Researcher: The target is an OmpA-OmpF porin of the OOP family from Marinagarivorans, possibly just one domain of it.

Target sequence: MNYVSINGERYEKRLLDLATTYTTGRGEGELSKKEVLSLITCAKDGMSVTEPELKTLYFIRQNFNFSRAAIELFDAQMLTL

Starting antibody Fv, with heavy (HC) and light (LC) chains each numbered sequentially: VH: EVQLVESGGGLVQPKGSLKLSCAASGFYMGFIAMNWVRQAPGKGLEWVARINGMLMNYVTYYADSVKDRFTISRDDSQSMLYLQMNNLKTEDTAMYYCVRNGFRYWGQGTSVTVSS VL: DIQMTQSPASLSASVGETVTITCRASGNIDGYLAWFQQKQGKSPQLLVYNANTLADGVPSRFSGSGSGTQYSLKINSLQPEDFGSYYCQHSDSLPLTFGGGTKLEIK

Modelled complex:
């Protein structure tokens, strides 16, 4: 299963699974700088970031918790995509 | 802007039941764990219950003090969190807060008084 | 389950002073500790998480420290708006537990 459907929109399941995994368990449930790098690397997968991947990254940015350093890295990386 | 708004509190007799609601807005709730936290008048904070999001199979967790009496649930399509409280006791009297995972966003609370 | 022992239960201090509040966990929580401020009649607000990381918008006069089982919140140069109640919370495992709280009063 490659996608999760929310209100008729499709999102990349593997990116959502990573973000969920990184924000579940011990601690305050936020993405770290290292975890953001892993997430972006997963989206690139040796290729250009696809439109569903990009949409999913924006969704994660809007709906998950990030450390301050992670936000800075994420936003900088998004500008290159 | 993330907002959490609780409702459904009130006065109820011991052994009665009450269902609290929390309306979430400004984010998609479905992947985010949600919590209830309570505070008895003049007392400290007590975590009550947690429900995980969809990708974590909606697993629920409860404080020992409320196990088997309270049920946390969610309706992600309506962005609602619920707390069904059964067999209420006077020690359940508190302000009840809806809290998003990460504990950065809290509602204003809804007051529950359990009294004869 | 991990219990949080917070001290002192109450504290009086003057504007401009430095105060320290402590929490001890009954088992190692590996720095998964948060501090909250609650003003009279309001919801708690996150101040510090992961032991020493300030939440967005929190003044730099607040700082957290500690590791293992012992943690502290320090407030330098107390301001009138700092009075209220403070709570620690661990997030190492479930159940989540809070310390008993510290009521900070301005002399």
């Amino acid at each position: 299963m490659n996608y999760v459907s929310i209100n008729g929109e499709r999102y990349e399941k593997r990116l959502l699974d990573l973000a969920t995994t990184y924000t579940t368990g011990r601690g305050e449930g936020e993405l770290s700088k290292k975890e953001v790098l892993s997430l972006i690397t997963c989206a690139k997968d040796g290729m250009s970031v696809t439109e569903p991947e990009l949409k999913t990254l924006y969704f994660i940015r809007q709906n998950f918790n990030f450390s301050r350093a992670a936000i800075e890295l994420f936003d900088a990386q998004m500008l290159t995509l | 802007e993330v907002q959490l708004v609780e409702s459904g509190g009130g006065l109820v007799q011991p052994k009665g039941s009450l269902k609290l609601s929390c309306a979430a807005s400004g984010f998609y709730m479905g992947f985010i764990a949600m919590n209830w936290v309570r505070q008895a008048p003049g007392k400290g904070l007590e975590w009550v219950a947690r429900i995980n999001g969809m990708l974590m199979n909606y697993v629920t967790y409860y404080a020992d003090s409320v196990k088997d009496r309270f049920t946390i649930s969610r309706d992600d399509s309506q962005s609602m969190l619920y707390l069904q409280m059964n067999n209420l006791k006077t020690e359940d009297t508190a302000m009840y807060y809806c809290v998003r995972n990460g504990f950065r966003y809290w509602g204003q609370g809804t007051s529950v008084t359990v009294s004869s | 389950d991990i219990q949080m022992t917070q001290s002192p239960a109450s504290l009086s201090a003057s504007v401009g002073e430095t105060v320290t509040i402590t929490c001890r966990a009954s088992g190692n929580i590996d720095g998964y500790l948060a501090w909250f401020q609650q003003k009279q009649g309001k919801s708690p607000q996150l101040l510090v998480y992961n032991a020493n990381t300030l939440a967005d918008g929190v003044p730099s006069r607040f700082s957290g420290s500690g590791s293992g089982t012992q943690y502290s919140l320090k407030i330098n140069s107390l301001q009138p708006e700092d009075f209220g109640s403070y709570y620690c919370q661990h997030s190492d495992s479930l159940p989540l537990t809070f310390g008993g709280g510290t009521k900070l009063e301005i002399k």

Modeller: All structures and binding outcomes here are computed, and none is measured.

Researcher: Is LC p.Asp30Gln a gain or a loss for binding?

Modeller: Seemingly neither, so the starting design stays as the baseline for comparison. LC Asp30, in CDR-L1, forms a salt bridge with target Arg26, which neutral glutamine only grazes. The bridge may be dispensable because LC Asp92 also pairs with that arginine.

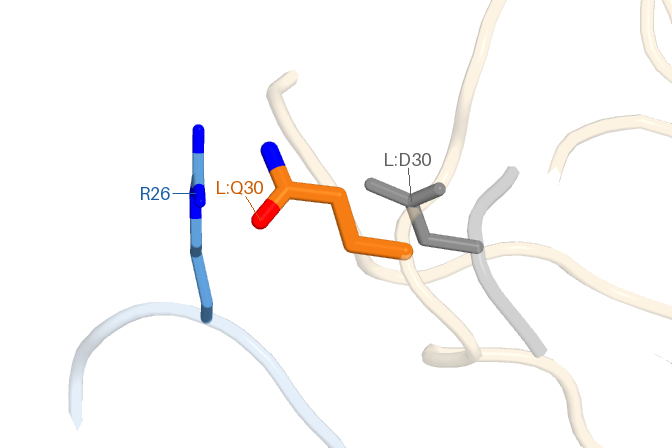
LC p.Asp30Gln beside target Arg26, with the old side chain gray, the new one orange and target residues blue. These views use one predicted model apiece and draw its polar contacts as dashes; only those that persist from model to model count as bonds in the text.

Researcher: Is LC p.Ser91His good or bad news?

Modeller: Bad news for predicted binding. LC Ser91, in CDR-L3, nestles against target Gly27 and hydrogen-bonds to its backbone and to target Glu28. With histidine, no reliable binding arrangement emerges. A ring probably cannot fit where serine approaches the target's loop so closely.

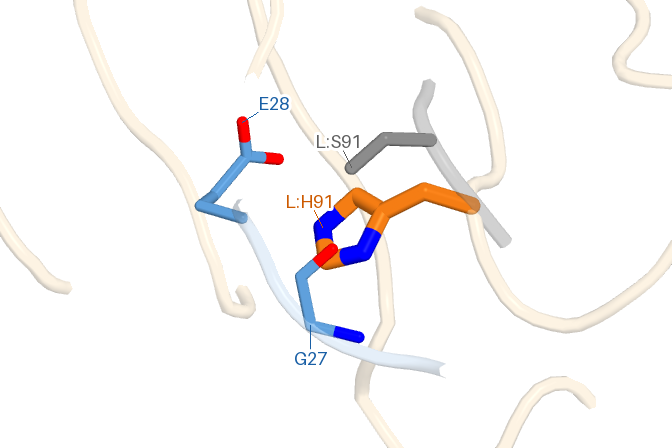
LC p.Ser91His with target Gly27 and Glu28.

Researcher: What's the likely effect of LC p.Asp56Glu?

Modeller: Likely no real change. LC Asp56, in CDR-L2, only brushes target Arg68, and the longer glutamate finds no lasting partner. There seems little to lose at this edge.

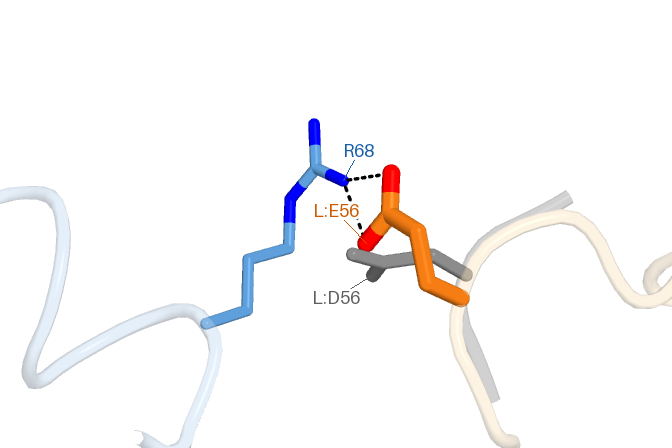
LC p.Asp56Glu near target Arg68.

Researcher: Is binding lower or higher after HC p.Asn101Tyr?

Modeller: Essentially the same, as modelled. In CDR-H3, tyrosine keeps the asparagine's backbone hydrogen bond to target Asn65. It also lies against target Thr23, Glu28 and Gly29, and bonds to the backbones of Thr23 and Gly29, while HC Gly102 alters its bond to Glu28. The added contacts bring no evident benefit, so the baseline stands.

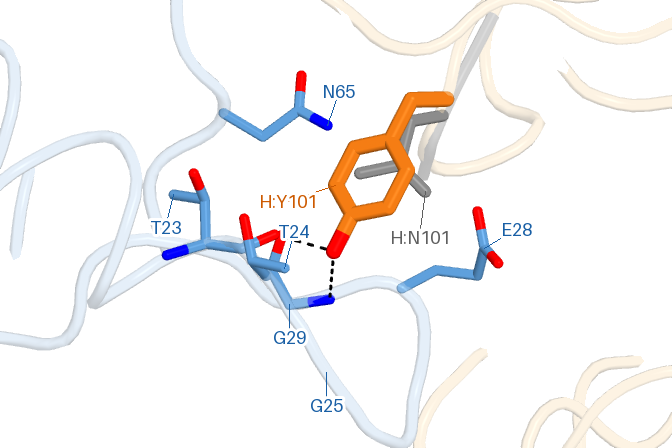
HC p.Asn101Tyr among target Thr23, Glu28, Gly29 and Asn65.

Researcher: Tag HC p.Ile32Gln as better, worse or a tie.

Modeller: A predicted tie. HC Ile32, in CDR-H1, rests against target Phe64, whereas glutamine hydrogen-bonds to the backbone of target Asn63. The bond between the backbones of HC Gly102 and target Glu28 also disappears. These changes may offset one another, or each may matter little.

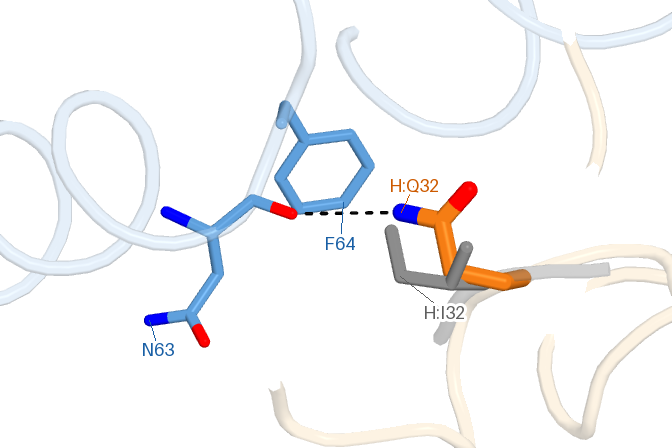
HC p.Ile32Gln beside target Asn63 and Phe64.

Researcher: Does HC p.Tyr28Phe come out as a gain or a loss?

Modeller: Seemingly a loss. HC Tyr28, in CDR-H1, sets its ring against target Ile6 and Phe59, and its backbone bonds to target Asn63. The phenylalanine variant cannot be placed with confidence. Only a hydroxyl is removed, and these contacts do not explain its importance.

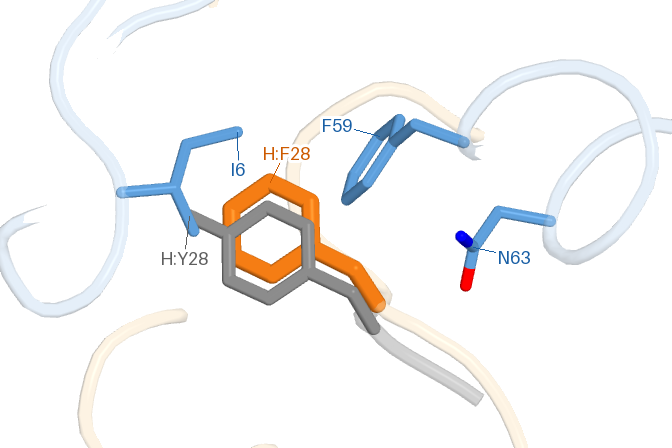
HC p.Tyr28Phe with target Ile6, Phe59 and Asn63.

Researcher: What's the news on HC p.Ile32Pro?

Modeller: Neither good nor bad in the prediction. Proline gives up the contact with target Phe64. HC Phe31 also loses touch with target Val4, and HC Gly102 loses its backbone bond to target Glu28. Since glutamine is tolerated too, the isoleucine appears to contribute little.

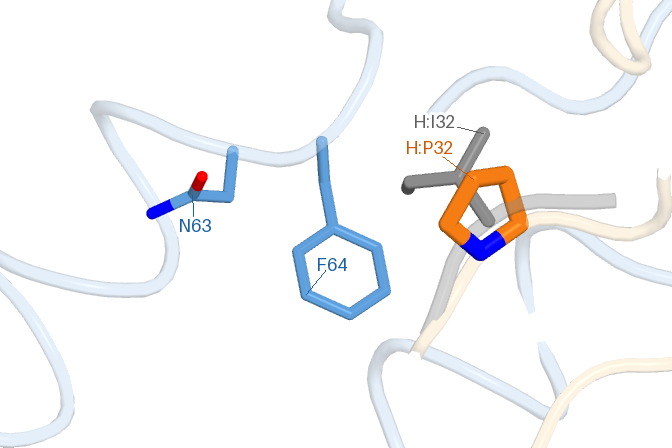
HC p.Ile32Pro near target Asn63 and Phe64.

Researcher: What is HC p.Phe31Tyr likely to do?

Modeller: Likely weaken binding. HC Phe31, in CDR-H1, sits in a hydrophobic patch formed by target Val4, Ile6, Leu16, Phe59 and Phe64. With tyrosine, the modelled complex becomes uncertain. Burying a hydroxyl without a hydrogen-bond partner is costly, which may be the trouble here.

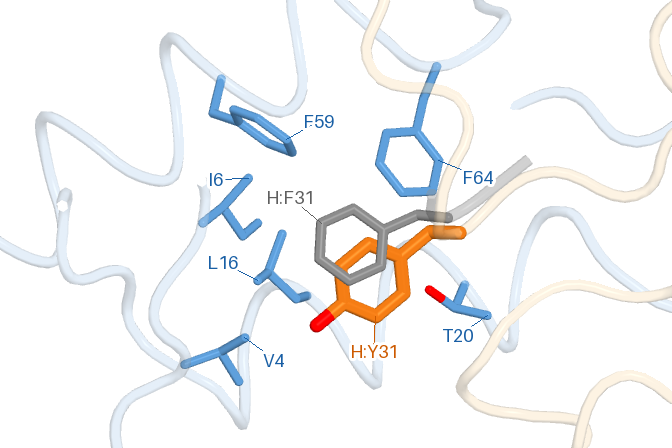
HC p.Phe31Tyr among target Val4, Ile6, Leu16, Phe59 and Phe64.

Researcher: Does HC p.Ala33Val lower or raise binding?

Modeller: It raises predicted binding greatly, and this variant becomes the baseline. HC Ala33, in CDR-H1, has no persistent contact with the target, but valine reaches target Thr24. Its extra methyl groups plausibly fill a gap beside the threonine, which offers a methyl of its own.

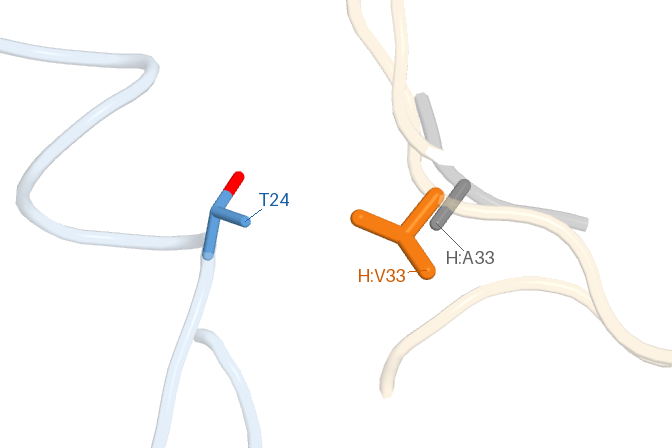
HC p.Ala33Val beside target Thr24.

Researcher: Better, worse or a tie for HC p.Phe27Gln?

Modeller: Better by prediction, so it joins HC Val33 in the baseline. HC Phe27, in CDR-H1, only skims target Asn63. Glutamine settles against that residue and hydrogen-bonds to the backbone of target Gln62, so an amide seems to suit this polar helix end. Elsewhere, HC Asn101 gains a bond to the backbone of target Gly29, while HC Arg100 loses one to target Asn65.

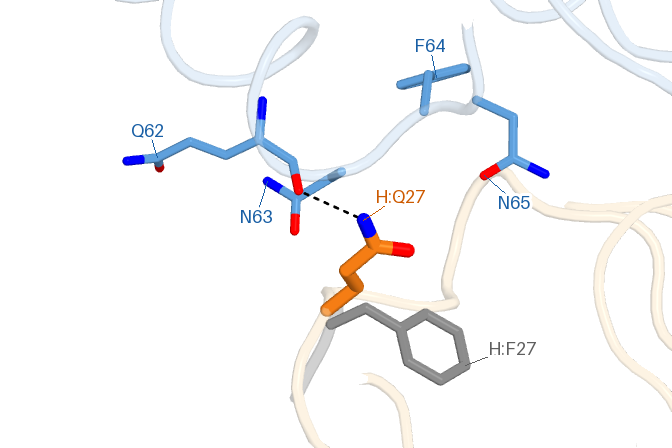
HC p.Phe27Gln with target Gln62, Asn63, Phe64 and Asn65.

Researcher: Would you call HC p.Tyr28Gly a gain or a loss?

Modeller: Seemingly a large loss, with no dependable placement on the target. In this baseline the tyrosine lies against target Ile6, Phe59 and Asn63. Glycine removes the entire side chain and probably loosens the loop as well.

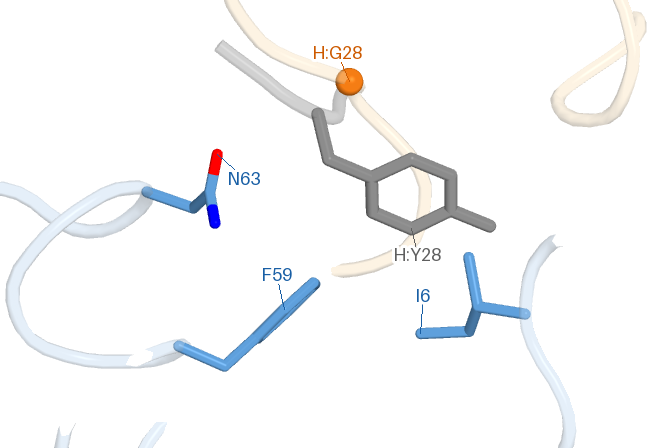
HC p.Tyr28Gly laid onto the earlier design's pose, with target Ile6, Phe59 and Asn63.

Researcher: Is HC p.Tyr28Phe good or bad news on the current baseline?

Modeller: Very bad news for predicted binding. The ring still meets target Ile6 and Phe59, and the backbone bond to target Asn63 survives, but the snug fit against Asn63 goes. HC Leu55 also leaves target Asp17, while HC Arg100 and HC Asn101 lose bonds to the backbones of target Asn63 and Gly29, respectively. The hydroxyl may help seat the wider interface, though how is unclear.

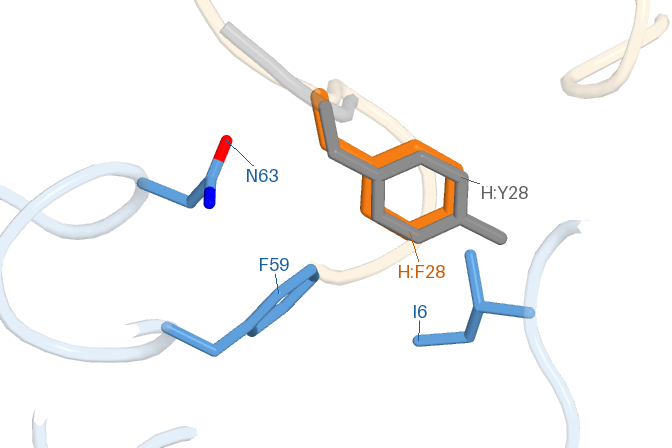
HC p.Tyr28Phe with target Ile6, Phe59 and Asn63.

Researcher: What effect should I expect from HC p.Asn52Thr?

Modeller: Likely a loss in binding. At this CDR-H2 position, both side chains make only glancing contact with target Thr24, and the substitution costs the bond from HC Asn101 to target Gly29. Branched threonine might disturb the loop's shape, but the local contacts give no clear reason.

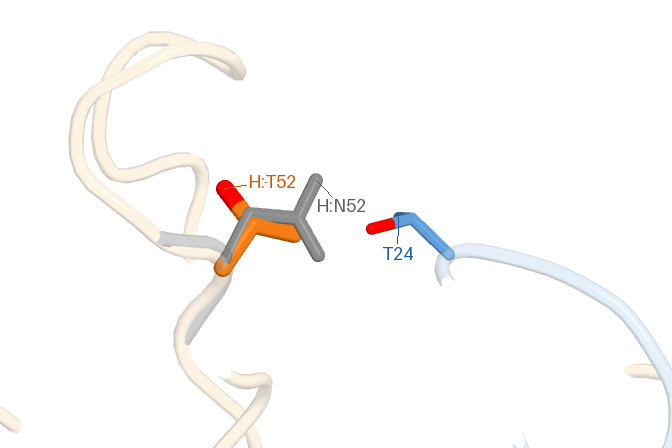
HC p.Asn52Thr near target Thr24.

Researcher: Is binding lower or higher with HC p.Tyr105Phe?

Modeller: Neither; it is computed to be essentially the same. Either ring at this CDR-H3 position hardly reaches target Asn65, so this hydroxyl seems expendable.

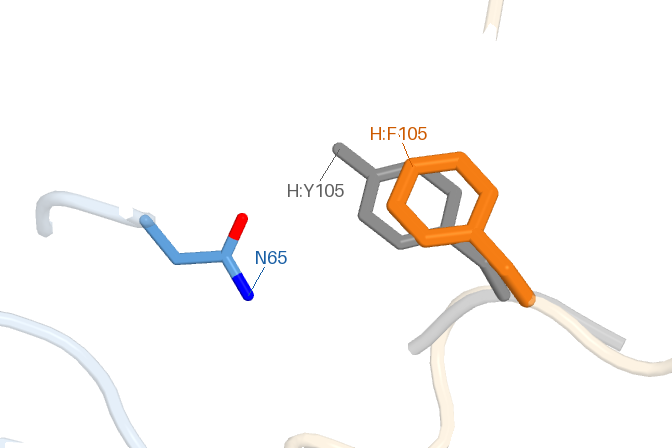
HC p.Tyr105Phe near target Asn65.

Researcher: Which tag fits HC p.Arg104His: better, worse or tie?

Modeller: Tie, as predicted binding goes. HC Arg104, in CDR-H3, leans on target Glu30 and Asn65 and forms a salt bridge with Glu30. Shorter, mostly neutral histidine only brushes them, and the bond from HC Asn101 to target Gly29 goes too. Neither the bridge nor that bond appears essential.

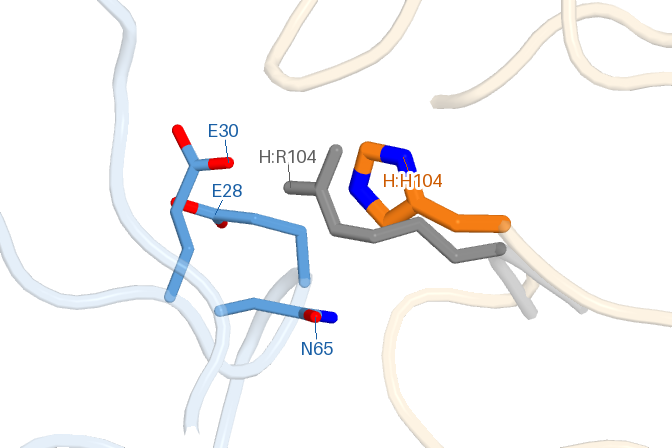
HC p.Arg104His with target Glu28, Glu30 and Asn65.

Researcher: Gain or loss for HC p.Arg50Lys?

Modeller: Seemingly a loss, although neither residue at this CDR-H2 position keeps hold of the target. With lysine, LC Ser91 loses its close fit and its backbone-to-backbone bond with target Gly27, and HC Asn101 loses its bond to target Gly29. Arginine's broad guanidinium group may brace the binder around this target loop in a way lysine cannot.

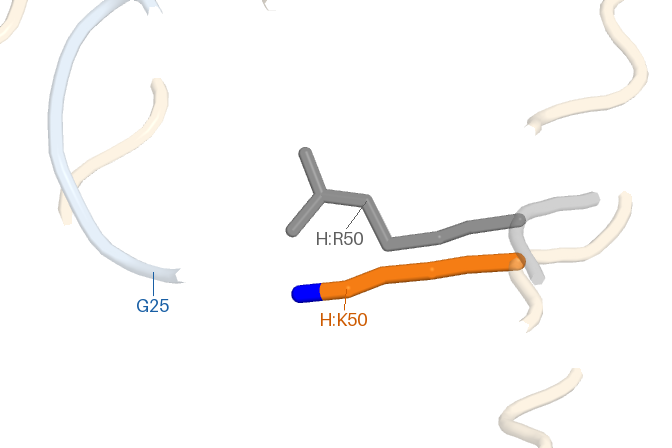
HC p.Arg50Lys near target Gly25.

Researcher: What kind of news is HC p.Phe31Asn?

Modeller: Very bad news in the prediction, which yields no trustworthy complex. A small polar amide replaces the ring that nestles among target Val4, Ile6, Leu16, Phe59 and Phe64. Together with the tyrosine result, this suggests that the patch disfavors polar groups.

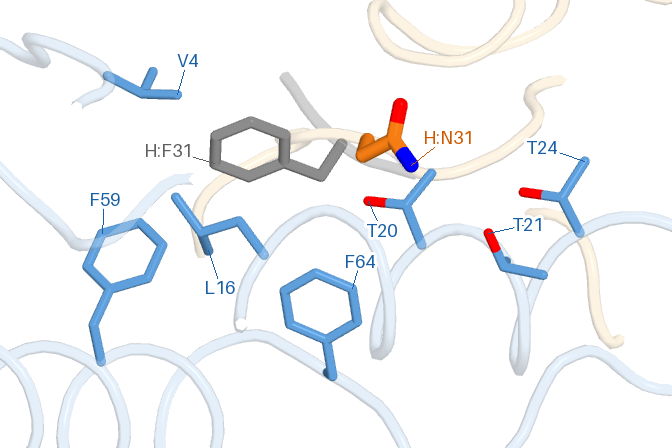
HC p.Phe31Asn laid onto the earlier design's pose, with target Val4, Leu16, Phe59 and Phe64.

Researcher: What's the likely effect of HC p.Phe103Asn?

Modeller: Likely a gain in binding, and it becomes the baseline. HC Phe103, in CDR-H3, makes no stable target contact, and asparagine only just reaches target Glu28. A smaller polar residue may let CDR-H3 sit more comfortably by this acidic loop, but so faint a contact does not explain the gain.

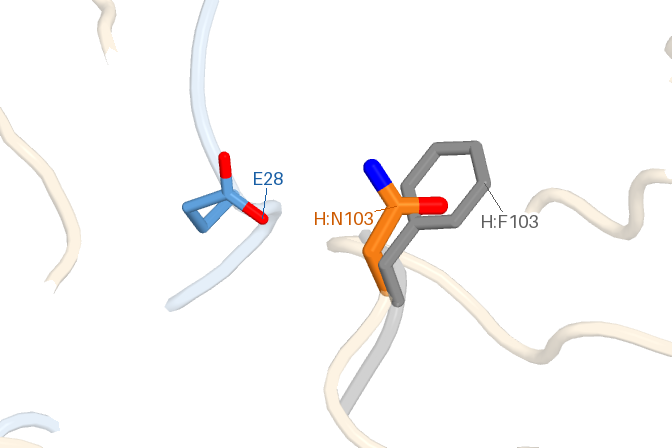
HC p.Phe103Asn near target Glu28.

Researcher: Which design is best overall?

Modeller: The one carrying HC p.Phe27Gln+p.Ala33Val+p.Phe103Asn, with LC unchanged. It is predicted to bind far better than the starting design, and its interface is modelled with confidence.

Final sequences: VH: EVQLVESGGGLVQPKGSLKLSCAASGQYMGFIVMNWVRQAPGKGLEWVARINGMLMNYVTYYADSVKDRFTISRDDSQSMLYLQMNNLKTEDTAMYYCVRNGNRYWGQGTSVTVSS VL: DIQMTQSPASLSASVGETVTITCRASGNIDGYLAWFQQKQGKSPQLLVYNANTLADGVPSRFSGSGSGTQYSLKINSLQPEDFGSYYCQHSDSLPLTFGGGTKLEIK

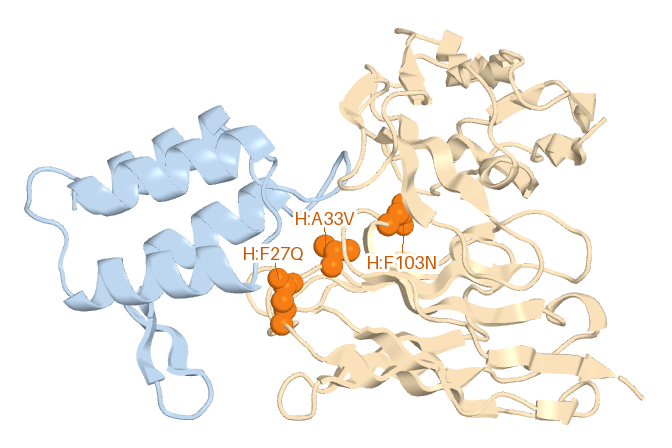
The whole final complex, with the target pale blue, the binder pale orange and side chains that differ from the start as orange spheres.

Researcher: What does this target want from a binder?

Modeller: The predictions favor an aromatic anchor on its hydrophobic patch: HC Phe31 among target Val4, Ile6, Leu16, Phe59 and Phe64, with HC Tyr28, hydroxyl included, alongside. They also favor compact, nonpolar HC Val33 against target Thr24, the amide of HC Gln27 by target Gln62 and Asn63, and asparagine over phenylalanine at HC 103. HC Leu55 and HC Met56 add nonpolar contact along the target helix bearing Thr20, though neither is varied.

At the target loop from Arg26 to Glu30, they favor small LC Ser91 close to the backbone, apparently supported by HC Arg50. The salt bridges from LC Asp30 and HC Arg104 each look dispensable, and HC 32, 101 and 105 and LC 56 tolerate the substitutions tried. The changes to avoid, on these predictions, are polar groups at HC 31, loss of the tyrosine at HC 28, bulk at LC 91, and even the mild-looking swaps to lysine at HC 50 or threonine at HC 52.